Scientist: The target is the bacterial hydrogenase nickel incorporation protein HypB: MCRDCGCSDSSSFLVADHLHHPVKLNGFHHSSPDQQAQLLAYNDQIAEHNRAHLAEMGVSCINLMSAPGSGKTLLLERLAPKLGQVWVIEGDLNGALDADRLKRCGISALQVQTGQACHLDAEMVHHALHQMPQPPPDLLVIENVGNLACPADFDLGESRRIAMISVTEGDDKPLKYPNMMRCADLLLISKIDLLPYVDFELERCVGYAQQINPDLKVLSLSAKTGQGLADLIPYIKAKVRP

The starting minibinder is: MSEYDRLTERVWREFREADLAGPDAAVAYLDRLAREPDGELPLFIARRYYVRQVRPNPERFPRDVRERYRAALRRAR

Folding the sequences together gives this model.
């Protein structure tokens, strides 16, 4: 569990009238529920500013979260040409490789270094928004750090949250990350072209996810073959009203 | 699973169950959290759920329902 790592870059203080946010302690975090709530309260204030700013500009924002290797970047490469003007913010522990890959495909992207953090936070997104292309895009996609645990707690100001797992990860994966299933608006099961070669039952995976969150929408797809993308596109293009 | 995660699961489940029983039950649940001596953290979690799951989902939560839940959360803190 990565709840206690990586947010050491901020020293800001006092983000709400009756909340004292002990500024993220440099290099040390307690995992008490109260300290987690204080960290998230600070983050949430900035996330609301991000959300308001995006709404004023007419920009829809998707937070895309997955374990490493689930295929988020390939999915974006295949979808972006079909989605109008897209800007991508890449959260990455491993340098700028995904952002550079997207740029080589002609997709506008900005790398955000998370340091040792296993997730983006609202302050990182806030700073990234200053570099938004003009005129504003139709859609901002935040490609979060490859982690299914920590990103679930951090509101970035997004309109929708998409969680992604691949068939190579096992059909019981939703049971291991219940908070992600509860926070997500949509679960994508990727790499279904590999179903003949893996021990993965699609209906079982969907069942586990919806047992945790009965309201969770689930789509399956293969970015490699294009199967399932046609169902995803209308979901992404639909406007979300606050 | 951390203590915060277990509490998040509990609050999510309880609020959802109350919401399924109807808006009156959900408001009563939120008001109860506000009055409990250890309710501050569960109420914070419920507020986060409202922002992320209720407010942006008008198909599932009609405007009058969303406004009632917001009012209950404002009364609490």
């Amino acid at each position: 569990m990565c709840r206690d790592c990586g947010c050491s870059d901020s020293s800001s203080f006092l983000v709400a009238d009756h909340l004292h946010h002990p500024v993220k302690l440099n290099g040390f975090h307690h995992s008490s529920p109260d300290q987690q709530a204080q960290l998230l309260a600070y983050n949430d204030q900035i996330a609301e500013h991000n959300r308001a700013h995006l709404a004023e500009m007419g920009v829809s924002c998707i937070n895309l979260m997955s374990a490493p290797g689930s295929g988020k970047t390939l999915l974006l490469e295949r979808l972006a040409p079909k989605l109008g003007q897209v800007w991508v913010i890449e959260g990455d522990l491993n340098g700028a490789l995904d952002a550079d890959r997207l740029k080589r495909c002609g997709i506008s992207a900005l790398q955000v270094q998370t340091g040792q953090a296993c997730h983006l936070d609202a302050e990182m997104v806030h700073h990234a928004l200053h570099q938004m292309p003009q005129p504003p895009p139709d859609l901002l996609v935040i490609e979060n750090v490859g982690n299914l645990a920590c990103p679930a707690d951090f509101d970035l100001g997004e309109s929708r949250r998409i969680a992604m797992i691949s068939v190579t990860e096992g059909d019981d994966k939703p049971l291991k990350y219940p908070n992600m299933m509860r926070c997500a608006d949509l679960l994508l099961i990727s790499k279904i072209d590999l179903l003949p070669y893996v021990d993965f039952e699609l209906e079982r995976c969907v069942g586990y996810a919806q047992q945790i969150n009965p309201d969770l929408k689930v789509l399956s797809l293969s970015a490699k073959t294009g199967q399932g993308l046609a169902d995803l596109i209308p979901y992404i293009k639909a406007k979300v009203r606050p | 699973m951390s203590e915060y995660d277990r509490l998040t699961e509990r609050v999510w489940r309880e609020f959802r169950e109350a919401d399924l029983a109807g808006p009156d039950a959900a408001v009563a649940y939120l008001d109860r959290l506000a009055r409990e001596p250890d309710g501050e953290l569960p109420l914070f979690i419920a507020r986060r759920y409202y922002v992320r799951q209720v407010r942006p989902n008008p198909e599932r939560f009609p405007r009058d329902v969303r406004e009632r839940y917001r009012a209950a959360l404002r009364r609490a803190r």

Colleague: All structures and outcomes here are computed rather than measured, with each effect drawn from a comparison of predicted interfaces.

Scientist: What does E9D, in the binder's first helix, do?

Colleague: The modelled interface holds about level. Glu9 rests against the target's Arg182, and the shorter aspartate keeps that contact and forms a salt bridge. Elsewhere, binder Arg60 stops packing against target Asp215, which may offset the gain. Glu9 stays.

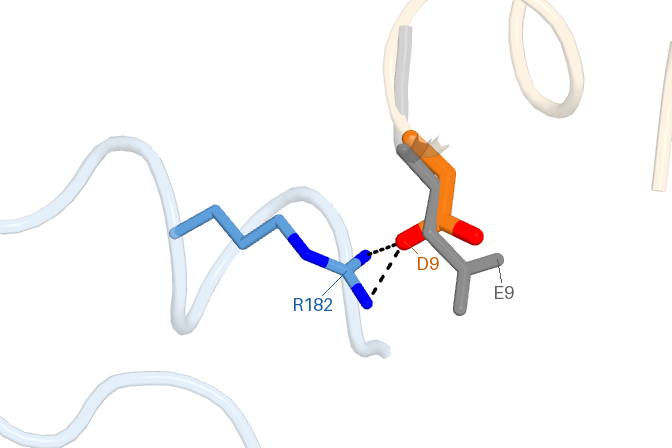
E9D beside target Arg182, with the old side chain gray, the new one orange and target residues blue. Dashes in these pictures mark polar contacts in a single prediction; the description keeps to bonds found in a majority of the models.

Scientist: And L41A, in the third helix?

Colleague: Predicted affinity is essentially unchanged. Alanine still touches the target's Pro33, as leucine does, and the binder's backbone at positions 40 and 41 gains hydrogen bonds to target Asp34. Binder Leu7 also reaches Pro33, while binder Arg48 loses its packing against target Leu40. Leucine's bulk seems dispensable, but the substitution isn't kept.

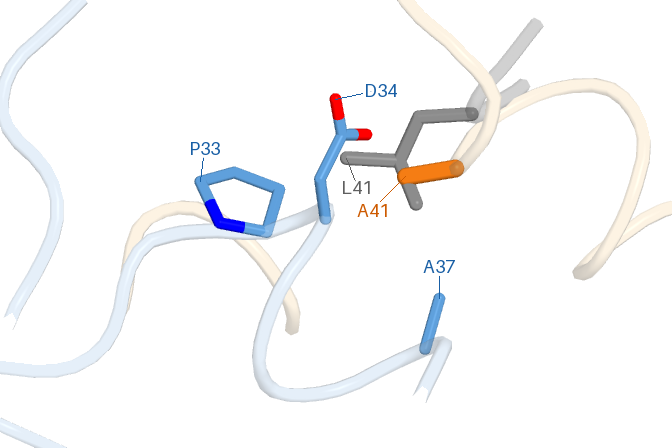
L41A with target Pro33, Asp34 and Ala37.

Scientist: What about F44Y, a turn further along?

Colleague: The modelled interface deteriorates sharply. Phe44 lies across Ala37, Leu40 and Ala41, a nonpolar patch on a target helix. With tyrosine, the binder can't be placed reliably. The only addition is a hydroxyl, so the site may lack room for it, or a partner to make its burial worthwhile.

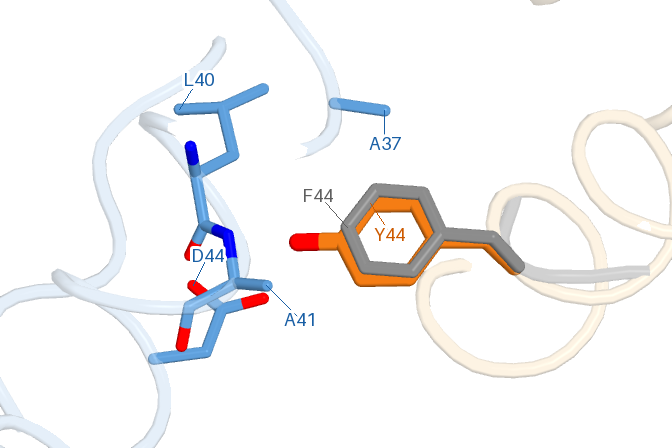
F44Y overlaid on the earlier pose, with target Ala37, Leu40, Ala41 and Asp44.

Scientist: How does Y4H fare, near the start of the first helix?

Colleague: It is expected to reduce affinity greatly. Tyr4 spans the target's Pro33, Gln36, Ala37 and Leu40, whereas histidine retains only Gln36. The smaller, more polar ring apparently can't cover the nonpolar part of that surface.

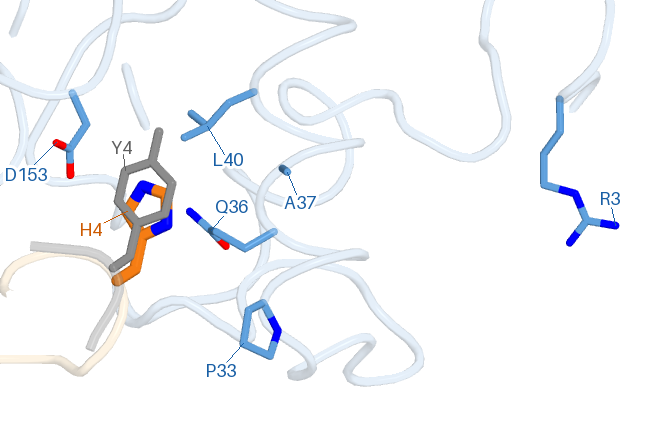
Y4H with target Pro33, Gln36, Ala37 and Leu40.

Scientist: What happens with R60Y, in the loop after the third helix?

Colleague: The modelled interface deteriorates a great deal. Arg60 lies against the target's Asp215 and forms a salt bridge with it, while tyrosine finds no consistent partner. That suggests the charge pair helps to anchor this loop.

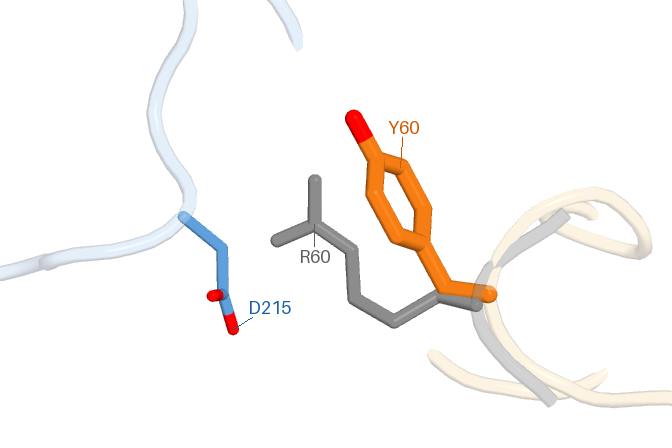
R60Y beside target Asp215.

Scientist: And V51R, in the third helix?

Colleague: This variant is expected to reduce affinity. Val51 only grazes the target's Glu48, Arg51 and Asp155. The new arginine makes a salt bridge to target Asp44, and binder Trp12 gains contact with target Cys183. Those gains don't explain the decline, and they show that an extra salt bridge needn't help overall.

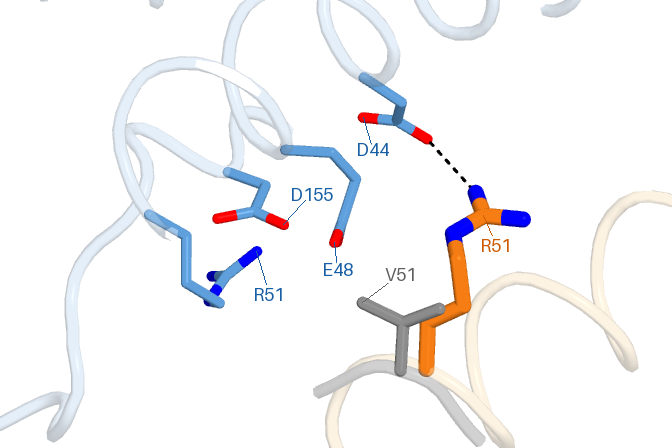
V51R with target Asp44, Glu48, Arg51 and Asp155.

Scientist: What does F44W give?

Colleague: A large deterioration of the modelled interface. Phenylalanine's fit against target Ala37, Leu40 and Ala41 gives way to an uncertain placement of the whole binder. Tryptophan is also aromatic, but its double ring may be too bulky here.

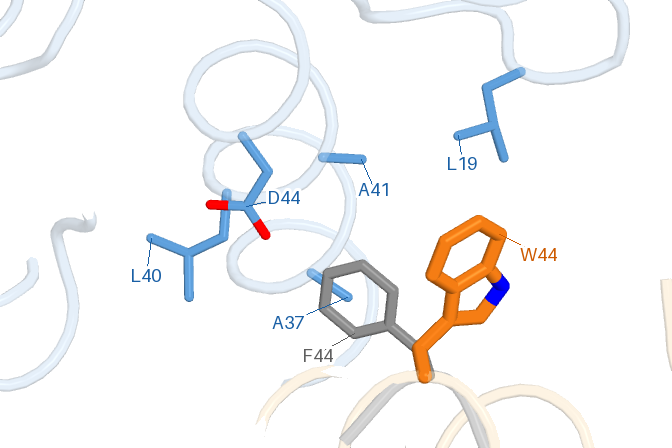
F44W overlaid on the earlier pose, with target Ala37, Leu40, Ala41 and Asp44.

Scientist: How about Q53E, toward the end of the third helix?

Colleague: It is expected to reduce affinity severely. Gln53 hydrogen-bonds to the target's backbone at Arg182 and Cys183, and the glutamate variant has no dependable docking arrangement. Glutamine's amide can donate hydrogen bonds to backbone carbonyls, whereas a carboxylate can't, which is a plausible cause.

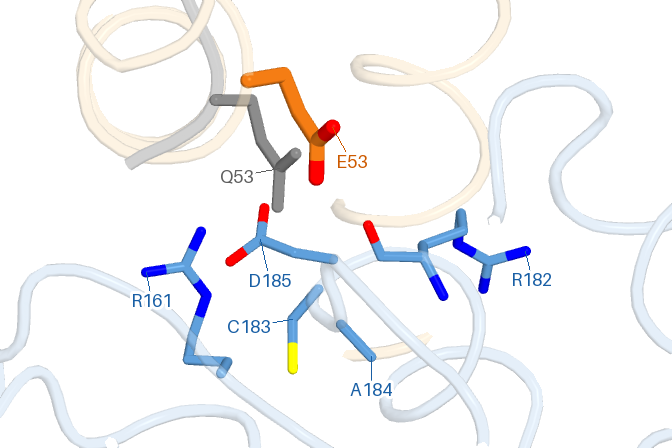
Q53E overlaid on the earlier pose, with target Arg161 and Arg182 through Asp185.

Scientist: And R48Q, in the middle of that helix?

Colleague: The modelled interface deteriorates steeply. Arg48 does several jobs on the target: it leans on Leu40, pairs with Asp44 and hydrogen-bonds to the backbone of Asp153. Glutamine, being shorter and neutral, probably can't do them all, though the variant's structure is too uncertain to show what is lost.

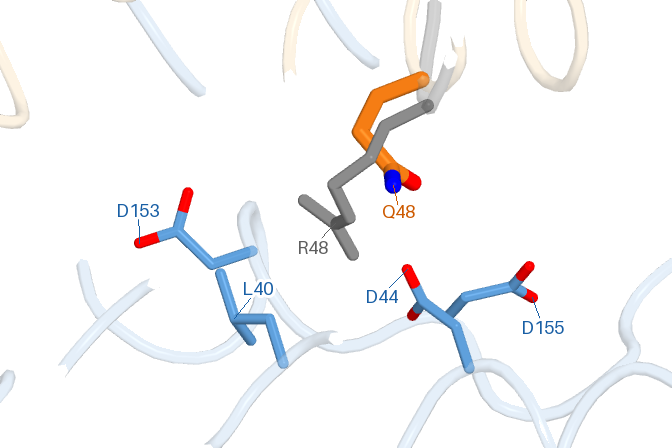
R48Q overlaid on the earlier pose, with target Leu40, Asp44, Asp153 and Asp155.

Scientist: What comes of F44M?

Colleague: It is expected to reduce affinity by a wide margin. Methionine keeps the contact with target Ala37 but loses Leu40 and Ala41. Being hydrophobic seems insufficient, perhaps because a flexible chain covers less of the patch than a flat ring does.

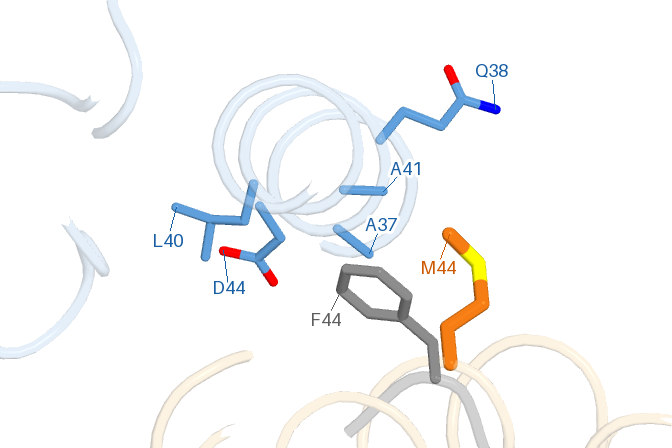
F44M with target Ala37, Leu40 and Ala41.

Scientist: What about R55I, just past the third helix?

Colleague: Here the modelled interface deteriorates heavily. Arg55 forms a salt bridge with the target's Glu48, despite sitting near the target's Arg51. Isoleucine would remove both attraction and repulsion, and it leaves the binder's position unresolved. The salt bridge may be worth more than the nearby like charge costs.

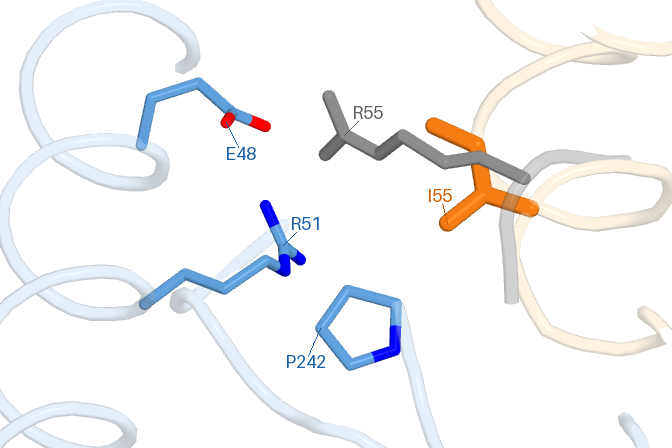
R55I overlaid on the earlier pose, with target Glu48, Arg51 and Pro242.

Scientist: What does Q53K do?

Colleague: The modelled interface improves. Lysine keeps glutamine's hydrogen bonds to the target's backbone at Arg182 and Cys183, adds one at Ala184, packs against Cys183 and forms a salt bridge with Asp185. A positively charged donor seems to suit this site enough to outweigh the nearness of target Arg161 and the loss of binder Arg60's packing against Asp215. This variant replaces the starting sequence as the best design so far.

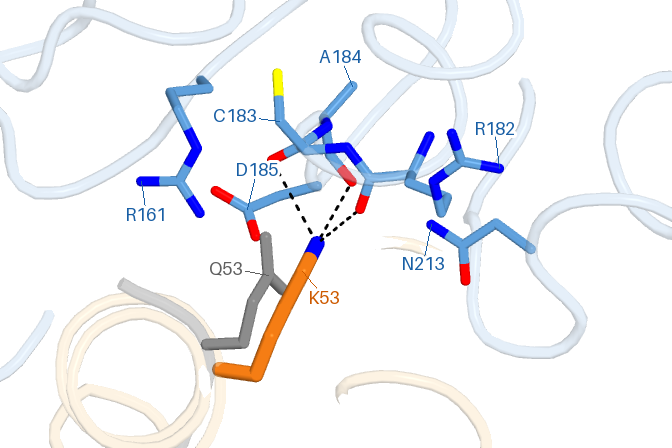
Q53K with target Arg161 and Arg182 through Asp185.

Scientist: On that background, how does R16L in the first helix fare?

Colleague: It is expected to enhance affinity. Arg16 touches the target's Pro214 and pairs with Asp215, while leucine gives up both and settles against Asn213. Binder Asp5 and Glu9 gain backbone hydrogen bonds to target Asn179, and Glu9 shifts its packing from target Arg182 to Pro178. The benefit may therefore come partly from how the helix seats. The best design so far now carries Q53K and R16L.

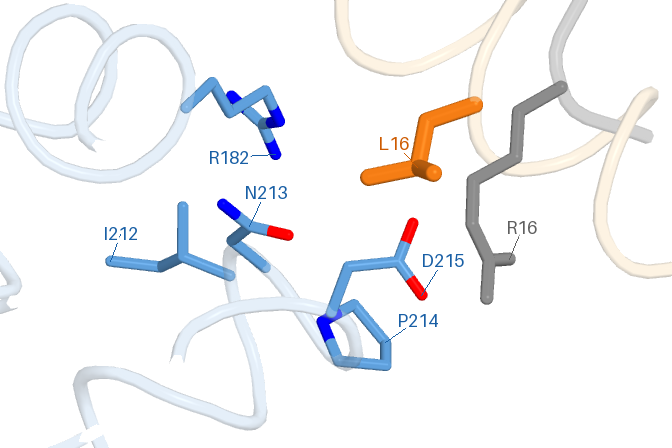
R16L with target Asn213, Pro214 and Asp215.

Scientist: And F44I, added to those two?

Colleague: The modelled interface deteriorates greatly. Isoleucine touches target Ala37 and Leu40 but misses Ala41, and the binder shifts. Its Glu3 and Tyr4 leave target Pro33, Tyr4 also loses Ala37, and its Ser2 and Tyr4 meet target His29 and Phe28, respectively. A branched side chain apparently can't hold the alignment that the phenyl ring supports.

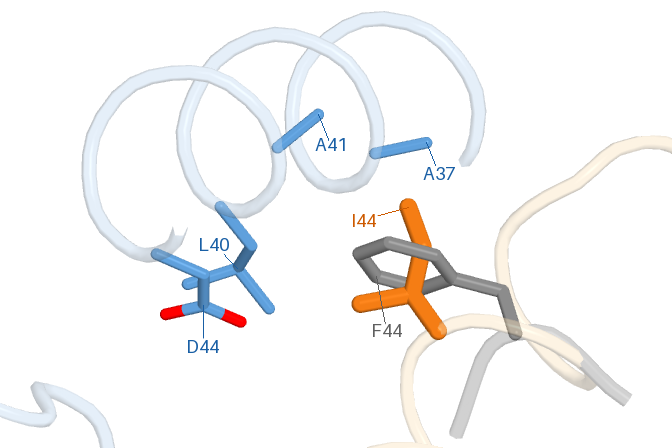
F44I with target Ala37, Leu40, Ala41 and Asp44.

Scientist: What happens with K53L?

Colleague: That substitution is expected to reduce affinity sharply. Leucine sits against target Arg161 and Cys183, but lysine's hydrogen bonds and its salt bridge to Asp185 are gone. Binder Phe44 also loses target Leu40. Taken with glutamine and glutamate, this suggests that position 53 needs a hydrogen-bond donor, preferably a positive one.

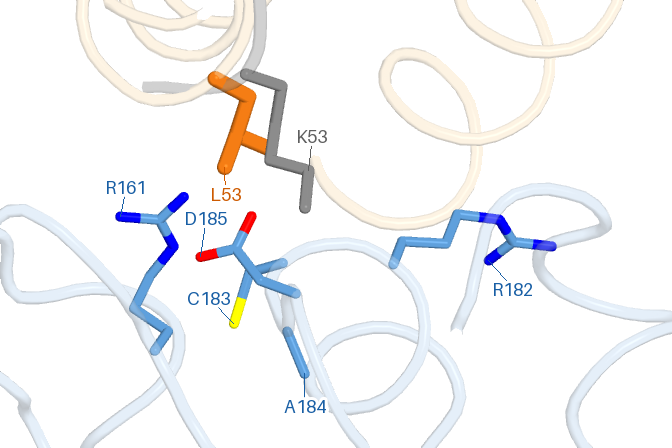
K53L with target Arg161 and Arg182 through Asp185.

Scientist: How about Y4K?

Colleague: The modelled interface deteriorates severely. Tyrosine covers target Pro33, Gln36, Ala37 and Leu40, but with lysine no trustworthy arrangement emerges. As with histidine, the likely problem is losing a broad ring from a mostly nonpolar surface, here with a charge added.

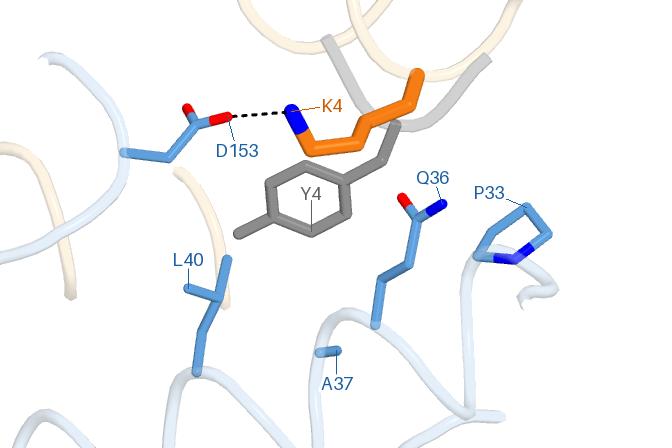
Y4K overlaid on the earlier pose, with target Pro33, Gln36, Ala37 and Leu40.

Scientist: And R48F?

Colleague: It is expected to reduce affinity a great deal, and the binder's placement becomes uncertain. Phenylalanine could in principle lie against target Leu40, but it can't reproduce arginine's bonds to Asp44 and the Asp153 backbone. Both neutral replacements fare badly, so arginine's charge and reach probably matter.

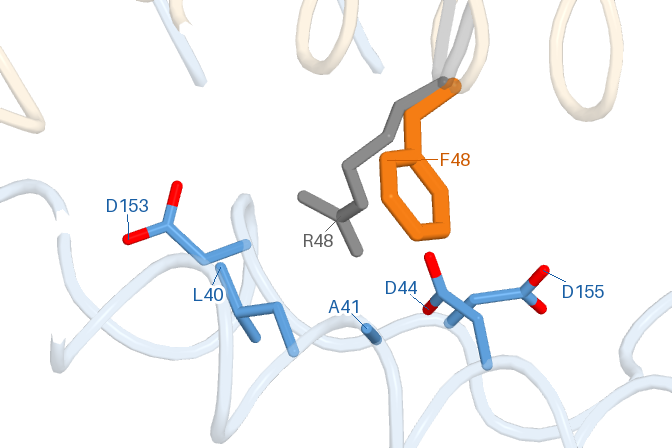
R48F overlaid on the earlier pose, with target Leu40, Asp44 and Asp153.

Scientist: Which design is best overall?

Colleague: The one carrying Q53K and R16L. Its modelled interface improves greatly on the starting one and is predicted with confidence. Its sequence is: MSEYDRLTERVWREFLEADLAGPDAAVAYLDRLAREPDGELPLFIARRYYVRKVRPNPERFPRDVRERYRAALRRAR

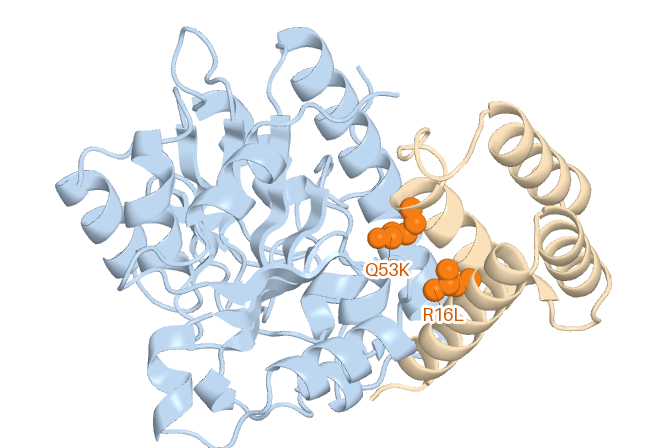
The final complex, with the target pale blue, the binder pale orange and the side chains from R16L and Q53K as orange spheres.

Scientist: So what does this target want from a binder?

Colleague: The predictions favor well-fitted aromatic rings against the target helix running from Pro33 to Ala41. That means tyrosine at binder position 4 and phenylalanine at 44, where larger rings and aliphatic chains alike do far worse. Binder positions 9 and 41 appear more forgiving, each tolerating a smaller residue.

Beyond that patch, they favor long, positive side chains facing the target's acidic groups: binder Arg48 with Asp44, Lys53 with Asp185, Arg55 with Glu48 and Arg60 with Asp215. Arg48 and Lys53 also hydrogen-bond to the target's backbone. Binder Trp12 and Arg52 make extensive contacts too, though no variant tests them.

The changes to avoid are swapping out those two rings, neutralizing the arginines at 48, 55 or 60, and removing the hydrogen-bond donor at 53. Positive charge isn't favored everywhere, however: leucine at binder position 16 and valine at 51 are both predicted to serve better than an arginine that forms a salt bridge.